Mutating a minibinder against a bacterial cupin domain protein

The target was a bacterial cupin domain protein, with the sequence: MLHANGWVPNNRRLPVLLYRGVIGGKQTNLASHFEAMFSENGWPPQWRDGVFDYHHYHSTAHEALGVAAGRAQLILGGPAGRIDSVQAGDALVLPAGTGHCLPSSDGRFQVVGAYPPGQQWDIRRDALNDEEVRRMEALPFPWSDLVGGEGGGRGRLWV

The starting binder was: MTYFDEFKDEVEYALKNGIRVVIIIADGDDDDEDARRLFKELKEFVEYLKKNFEDAYVELKRLN

The predicted pose of the binder on its target:
């Protein structure tokens, strides 16, 4: 199969991870908890906001999202992609190239966004050429995981 | 190869802590051996997890 929808490359080497229930839904101040977790796991948090309501991807950075409030249905993998429900306490790892979009929200939905050190995200809404794909696929993936414990990539430490 | 070992350890740790995990993979084109290998390896891993973590929730899904 070619890339979904023709212009969204997705990532053929790294999966999307959806972690459900990383932080218990009864905890307060989930944004601060996700920020601490991402920081400790080597993904410096950058912002608290929503997800764009148009389909896009980042070709120059991997992305982690912690759902700090509300619930939503995300479209992943391209405009005709799969719909996945997420709610407060969930987290996602979106490898570079992964199409995503939040068509609407109830106004309560909030995520914390984080990216590996040294990776500056772009916003793409068009196809990549071959060189851009090669650059994207060469992006380092931090061996630490946003939900990993003491052994989150550390035992093999960046191989 | 080795990044999959670390990835697998992280998923196992998440499951041990009651976190439910959904692994979602992009489809490759018909001649993309890397995509086929990734899917096969992840399918085998998920089957292993279901057999060894009785109460764990883990799924493998495709993006399209």
């Amino acid at each position: 199969m070619l890339h979904a929808n023709g212009w969204v490359p997705n990532n053929r080497r790294l999966p999307v991870l959806l972690y459900r229930g990383v932080i218990g839904g009864k905890q307060t101040n989930l944004a601060s908890h996700f920020e601490a977790m991402f920081s400790e796991n080597g993904w410096p948090p950058q912002w608290r906001d929503g997800v764009f309501d148009y389909h896009h991807y980042h070709s120059t950075a991997h992305e982690a999202l912690g759902v700090a409030a509300g619930r939503a249905q995300l479209i992943l993998g391209g405009p005709a992609g799969r719909i996945d429900s997420v709610q407060a306490g969930d987290a996602l790892v979106l490898p570079a190239g992964t199409g995503h979009c939040l068509p609407s929200s109830d106004g309560r939905f909030q995520v914390v966004g984080a990216y590996p050190p040294g990776q500056q995200w772009d916003i793409r809404r068009d196809a990549l050429n071959d060189e851009e794909v090669r650059r994207m696929e060469a992006l380092p993936f931090p061996w630490s995981d946003l939900v990993g414990g003491e052994g989150g990539g550390r035992g093999r430490l960046w191989v | 190869m080795t990044y999959f070992d670390e990835f697998k350890d992280e998923v196992e740790y998440a499951l041990k802590n009651g976190i439910r995990v959904v692994i979602i993979i992009a489809d490759g084109d018909d001649d993309d051996e890397d995509a086929r290998r990734l899917f096969k390896e992840l399918k085998e891993f998920v089957e292993y997890l279901k057999k060894n973590f009785e109460d764990a929730y883990v799924e493998l899904k495709r993006l399209n």

Every structure and binding outcome described here came from computational prediction, and none was measured.

Trial 1 made V22Y+I24R+L38Q+L63I in the binder. Val22 and Ile24, on its first strand, had formed backbone hydrogen bonds with target Leu18 and Val16. Leu38, on the second helix, had touched target Arg13, and Leu63, in the tail, had nestled among target Asn10, Leu76, Gly77 and Arg82. The set was predicted to diminish binding. Arg24 paired with target Asp84 but sat near the positive Arg82, Gln38 barely reached the target, and Ile63 kept only part of leucine's packing. Lost hydrophobic contact may have outweighed the salt bridge.

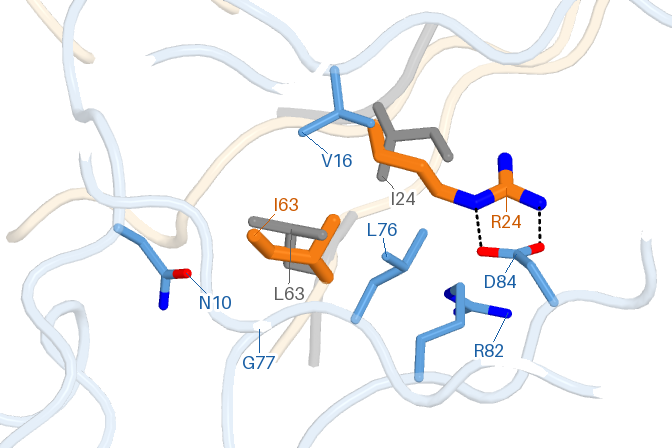
L63I and I24R near target Asn10, Val16, Arg82 and Asp84, with old side chains gray, new ones orange and target residues blue. In every panel, a dashed line is a polar contact in that particular model; the text goes by what most predictions agree on, which may be fewer bonds.

Trial 2 introduced E6I+Y13K+V22T+R62K. On the first helix, Glu6 had touched target Trp143, and Tyr13 had covered target Gly148 and Gly149. Val22 had paired with target Leu18, and second-strand Arg62 had hydrogen-bonded through its backbone to target Arg82. The mutations were predicted to be tolerated, without gain. Ile6 and Thr22 preserved the old contacts while Lys13 and Lys62 largely lost theirs, suggesting that those were dispensable.

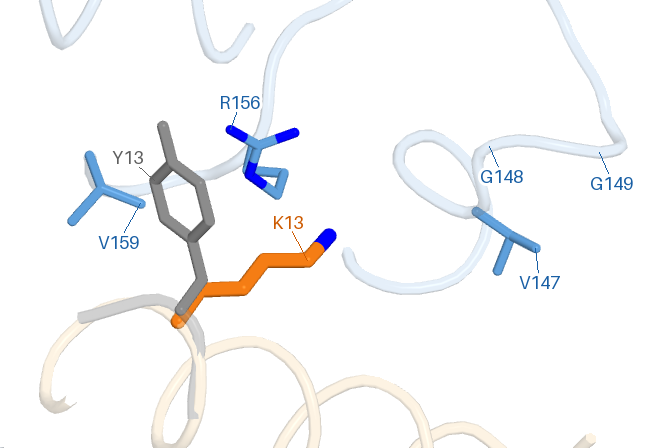
Y13K beside target Gly148 and Gly149.

Trial 3 combined E6I+F7I. Glu6 had rested on target Trp143, and Phe7 on target Pro15 and Leu17. Predicted binding was essentially unchanged. Both isoleucines kept those partners, and Ile6 added target Ser144, so position 7 apparently did not require an aromatic ring.

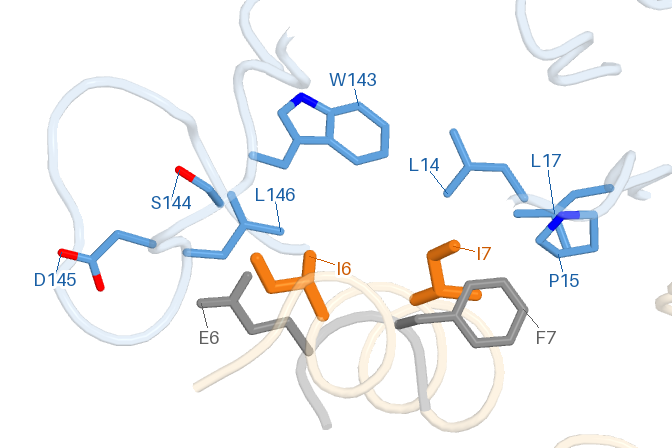
E6I and F7I with target Pro15, Leu17, Trp143 and Ser144.

Trial 4, E6T+L63W, changed the residues lying against target Trp143 and in the target niche around Leu76. It was predicted to be severely damaging. Thr6 stayed on Trp143, but Trp63 moved to target Leu2 and Asn5 and lost the backbone bond to Arg82. The indole was perhaps too bulky for the niche, though its effect was not isolated.

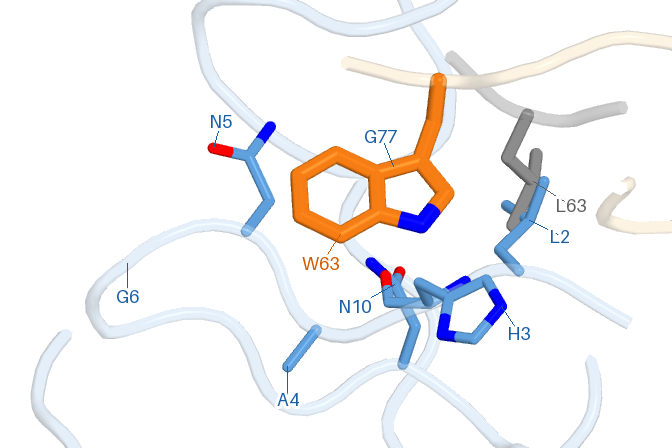
L63W among target Leu2, Asn5, Asn10 and Gly77.

Trial 5 tested A14V+L42M, one on each helix, where Ala14 had touched target Tyr19 and Leu42 target Pro15. The pair was predicted to be neutral. Both replacements kept their partners, and binder Asp34 gained contact with target Arg12 and Arg13 while nearing the negative Glu137. Both mutated sites seemed to accommodate modest hydrophobic changes.

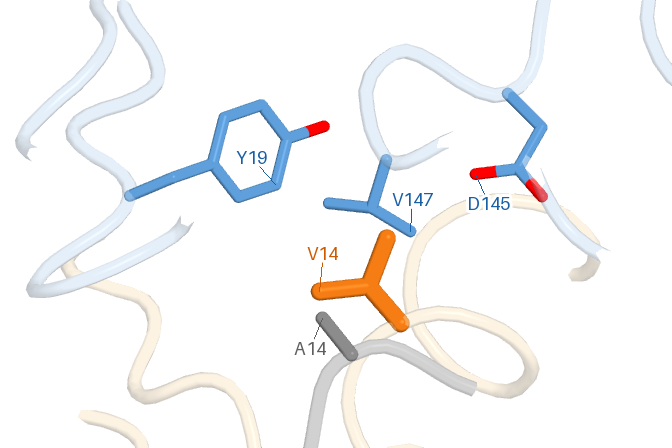
A14V next to target Tyr19.

Trial 6 made Y3D+E6I+F7I+D29N. Tyr3, Glu6 and Phe7 had together covered target Leu14, Pro15, Leu17 and Trp143, and loop residue Asp29 had touched target Met1. The variant was predicted to bind about as well as the working design. Asn29 let go, but all three new helix residues reached target Phe141, with Asp3 hydrogen-bonding to its backbone. Gains and losses may have cancelled.

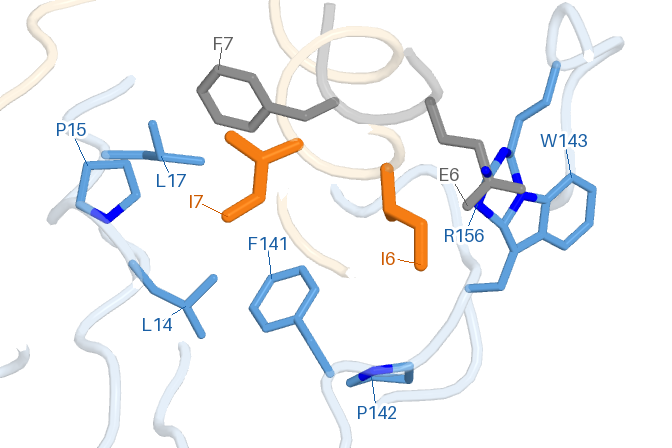
F7I and E6I with target Pro15, Leu17, Phe141 and Trp143.

Trial 7 applied Y3D+E6I+V22T+D27G. Tyr3 and Glu6 had shared target Trp143, Val22 had lain on target Leu18, and loop residue Asp27 had grazed target Met1 and Leu2. These changes were predicted to be tolerated but no more. Asp3 and Gly27 made little or no contact, Thr22 kept the strand pairing, and Ile6 extended to target Ser144 and Val147, possibly compensating for the missing tyrosine.

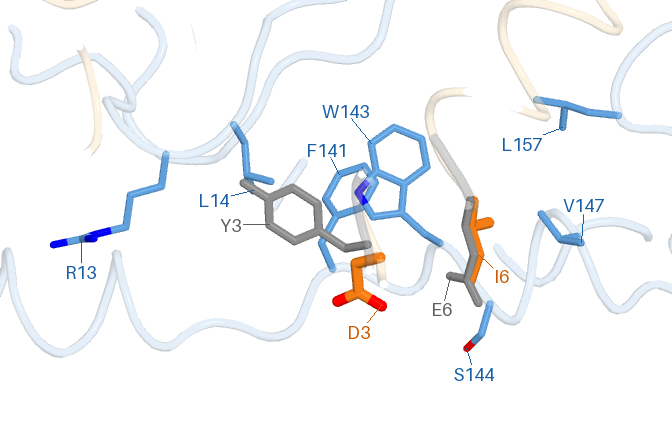
E6I and Y3D near target Leu14, Trp143, Ser144 and Val147.

Trial 8 was V22I+A26P+D27G+K61E. Val22 had contacted target Leu18, while Ala26, on the same strand, and Asp27 had only brushed the target's N-terminal region. Second-strand Lys61 had lain against the like-charged target Arg82. The combination was predicted to destabilize the complex. Ile22 added target Arg20, Pro26 met target Asn11, and Glu61 formed a salt bridge with Arg82. These contacts did not explain the loss, though proline and glycine might have unsettled the backbone.

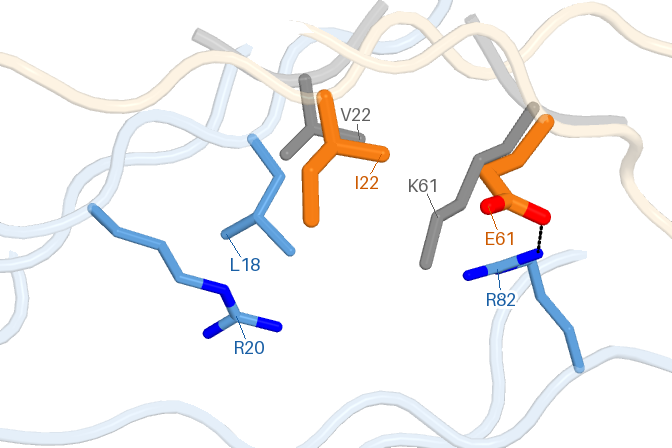
V22I and K61E facing target Leu18, Arg20 and Arg82.

Trial 9 brought together E10D+A26P+D34L+K61E. Glu10, on the first helix, and Lys61 had faced like charges in target Asp145 and Arg82. Ala26 had skimmed target Asn10 and Asn11, and second-helix Asp34 target Arg12 and Arg13. This variant was predicted to bind worse. Asp10 turned to target Val147, Pro26 and Leu34 met target Arg13, and Glu61 again bridged to Arg82. A26P and K61E were shared with trial 8, casting suspicion on both without separating them.

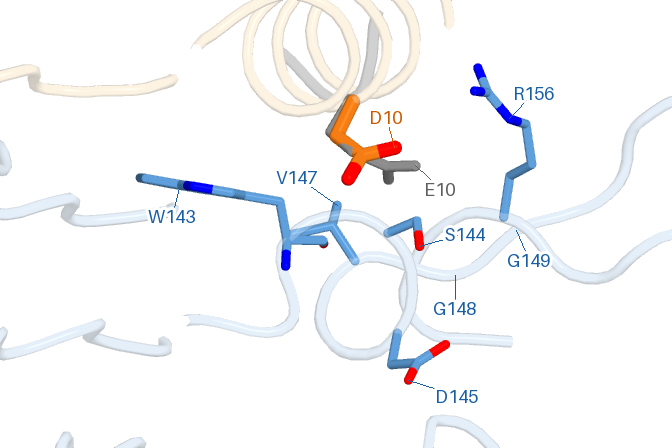
E10D near target Asp145 and Val147.

Trial 10 introduced F4W+V22R+R62I+L63Y. Phe4, on the first helix, had lacked a stable partner, Val22 had touched target Leu18, and Arg62 and Leu63 had both held target Arg82. Binding was predicted to diminish sharply. The binder shifted, Arg22 and Tyr63 bonded to target Asp84, and both backbone bonds to Arg82 disappeared. As in trial 4, an aromatic residue at position 63 may have dislodged the tail.

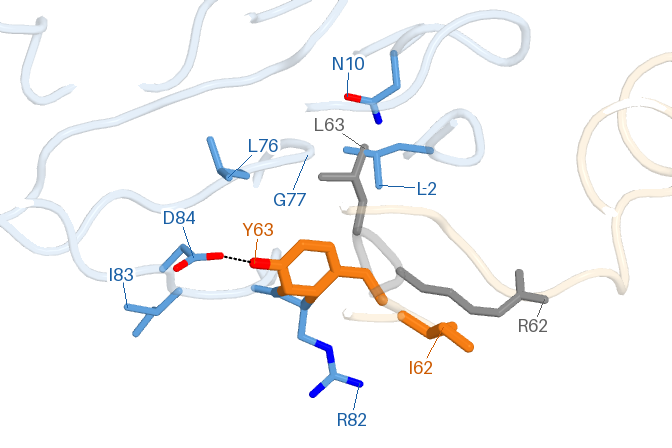
L63Y and R62I with target Leu2, Arg82 and Asp84.

Trial 11 tested F7N+I23V+D30P+L42P. Phe7, first-strand Ile23 and Leu42 had all converged on target Pro15, while loop residue Asp30 had no lasting contact. The set was predicted to be highly damaging. No reliable bound arrangement emerged, so new contacts could not be read. A polar residue in this hydrophobic cluster and a proline within a helix plausibly disrupted the fold.

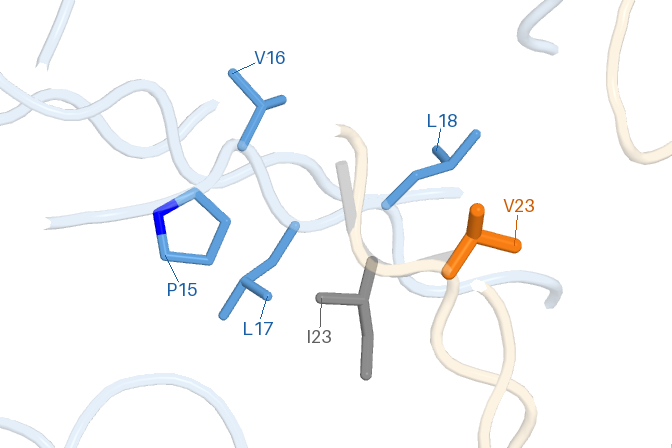
I23V with target Pro15 and Leu17.

Trial 12 made Y3R+R20F+A26L+A35S. Tyr3 had leaned on target Leu14 and Trp143, and the binder's loop residue Arg20 had paired backbones with the target's Arg20. Both alanines had scarcely reached the target. The complex was predicted to be strongly destabilized. Arg3 hydrogen-bonded to target Leu139 and Trp143, but Phe20 disengaged and binder Leu63 lost its backbone bond to target Arg82. Weaker backbone pairing was a possible cause.

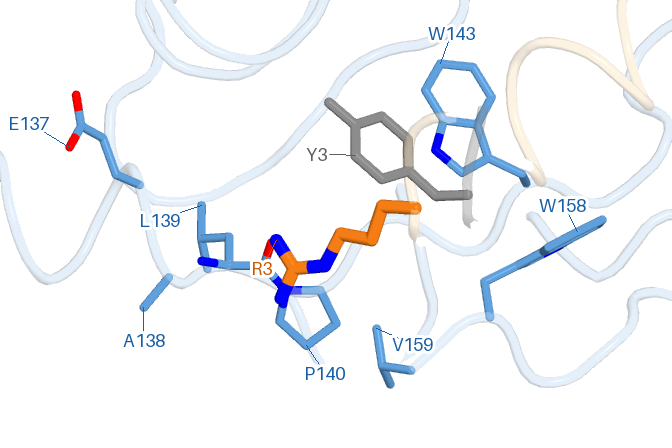
Y3R beside target Leu139 and Trp143.

Trial 13 applied E10D+V22I to the working design, still the starting sequence. Glu10 had pressed against target Asp145, and Val22 had paired with target Leu18. The two mutations were predicted to boost binding and were carried forward. The binder repositioned: Asp10 only grazed Asp145, Ile22 moved to target Tyr19, and Tyr3 gained target Leu139 and Pro140, while binder Arg20 gave up its backbone pairing. The benefit probably lay in this new seating. Each mutation had appeared earlier in a losing set, so neither could be credited alone.

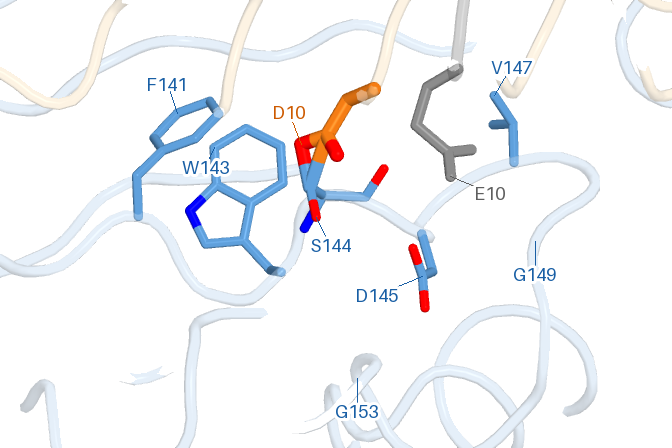
E10D among target Phe141, Trp143, Ser144 and Asp145.

Trial 14 added E6I+D9R+D34L+R62F. In the new working design, Glu6, Asp9 and Asp34 had lightly touched target Phe141, Arg156 and Arg13, respectively, and the Arg62 backbone had bonded to target Arg82. Predicted to be advantageous, all four joined the working design. Ile6 settled against target Phe141 and Trp143, and Arg9 hydrogen-bonded to the backbones of target Trp143 and Glu150. Leu34 lay along Arg13, and Phe62 kept the backbone bond. A closer fit of the first helix likely helped, although earlier sets containing E6I had been neutral.

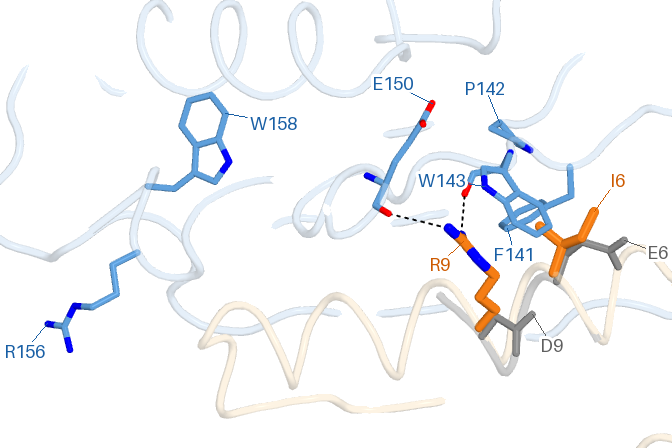
E6I and D9R with target Phe141, Trp143 and Glu150.

Trial 15 was I24K+D32F+L38I+F62I. Ile24 had touched target Pro15, loop residue Asp32 had formed a salt bridge with target Arg13, Leu38 had met the same arginine, and Phe62 had bonded to target Arg82. The variant was predicted to bind far worse. Ile38 and Ile62 held their contacts, but Phe32 detached, and Lys24 paired with target Val16 and Asp84 as the binder shifted. Tyr3 lost target Ala138 and Leu139, suggesting that the favorable seating had been undone.

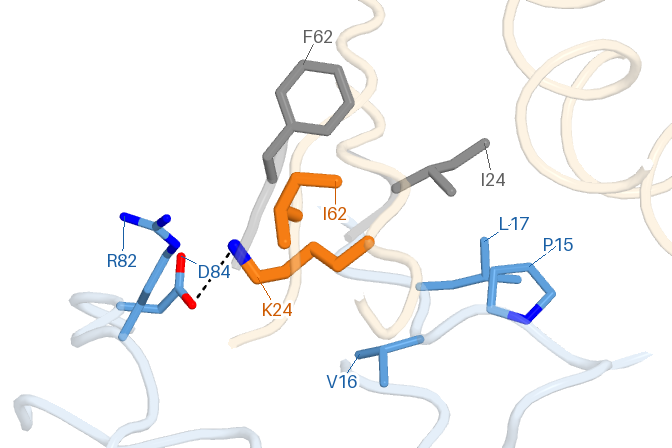
I24K and F62I near target Pro15, Val16, Arg82 and Asp84.

Trial 16 tested I6V+I22A+L34K+L63A. Ile6 had contacted target Phe141 and Trp143, Ile22 target Tyr19, Leu34 target Arg13, and Leu63 target Leu2 and Arg82. The set was predicted to diminish binding greatly. Val6 lost Phe141, Ala22 returned to target Leu18, Lys34 put a positive charge beside Arg13, and Ala63 made only faint contact. Reduced packing and charge repulsion could both have contributed.

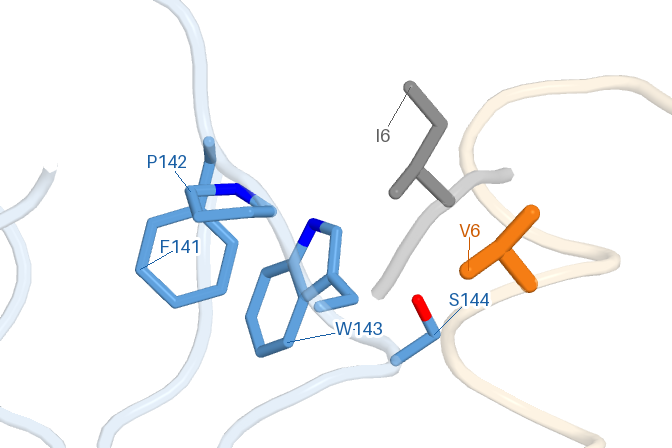
I6V next to target Phe141 and Trp143.

Trial 17 introduced Y3R+I22V+I24T+F62V. Tyr3 had stretched along target Ala138 to Phe141, while Ile22, Ile24 and Phe62 had engaged target Tyr19, Pro15 and Arg82, respectively. The mutations were predicted to destabilize the complex severely. Arg3 found new hydrogen bonds to the target backbone, but Val22 and Thr24 resumed the original pairing with target Leu18 and Val16, and binder Phe7 lost target Phe141. The strand's return to its old alignment may have loosened the helix.

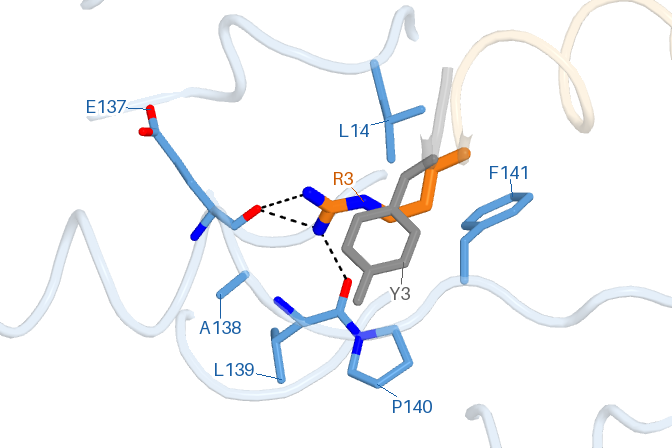
Y3R with target Glu137, Ala138, Leu139, Pro140 and Phe141.

The best design came from trial 14 and carried E6I+D9R+E10D+V22I+D34L+R62F. It had a confidently modelled interface and was predicted to bind far better than the start. Its sequence was: MTYFDIFKRDVEYALKNGIRVIIIIADGDDDDELARRLFKELKEFVEYLKKNFEDAYVELKFLN

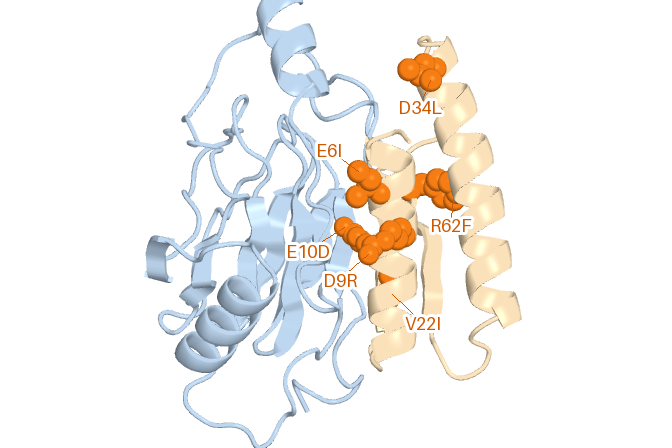
The whole final complex, with the target pale blue, the binder pale orange and side chains that differ from the start as orange spheres.

The predictions favored a binder strand whose Val21, Ile23 and Ile25 paired backbones with target Arg20, Leu18 and Val16, one residue out of step with the starting alignment. Between them, hydrophobic Ile22 and Ile24 covered target Tyr19 and Pro15. On the first helix, they favored Tyr3 along target Ala138 to Phe141, hydrophobic residues at positions 6 and 7 against target Phe141, Trp143, Pro15 and Leu17, Arg9 reaching the target backbone, and the shorter Asp10 near target Asp145. Target Arg12 and Arg13 were met by the binder's acidic Asp30 and Asp32 and nonpolar Leu34 and Leu38, while Leu63 rested on target Leu2 and Arg82.

The predictions disfavored sets that replaced binder Leu63, made position 24 polar or charged, trimmed the hydrophobic contacts, or put proline into a strand or helix. New salt bridges to target Arg82 or Asp84 never rescued a set. Since every trial changed several residues, these preferences remained inferences from combinations.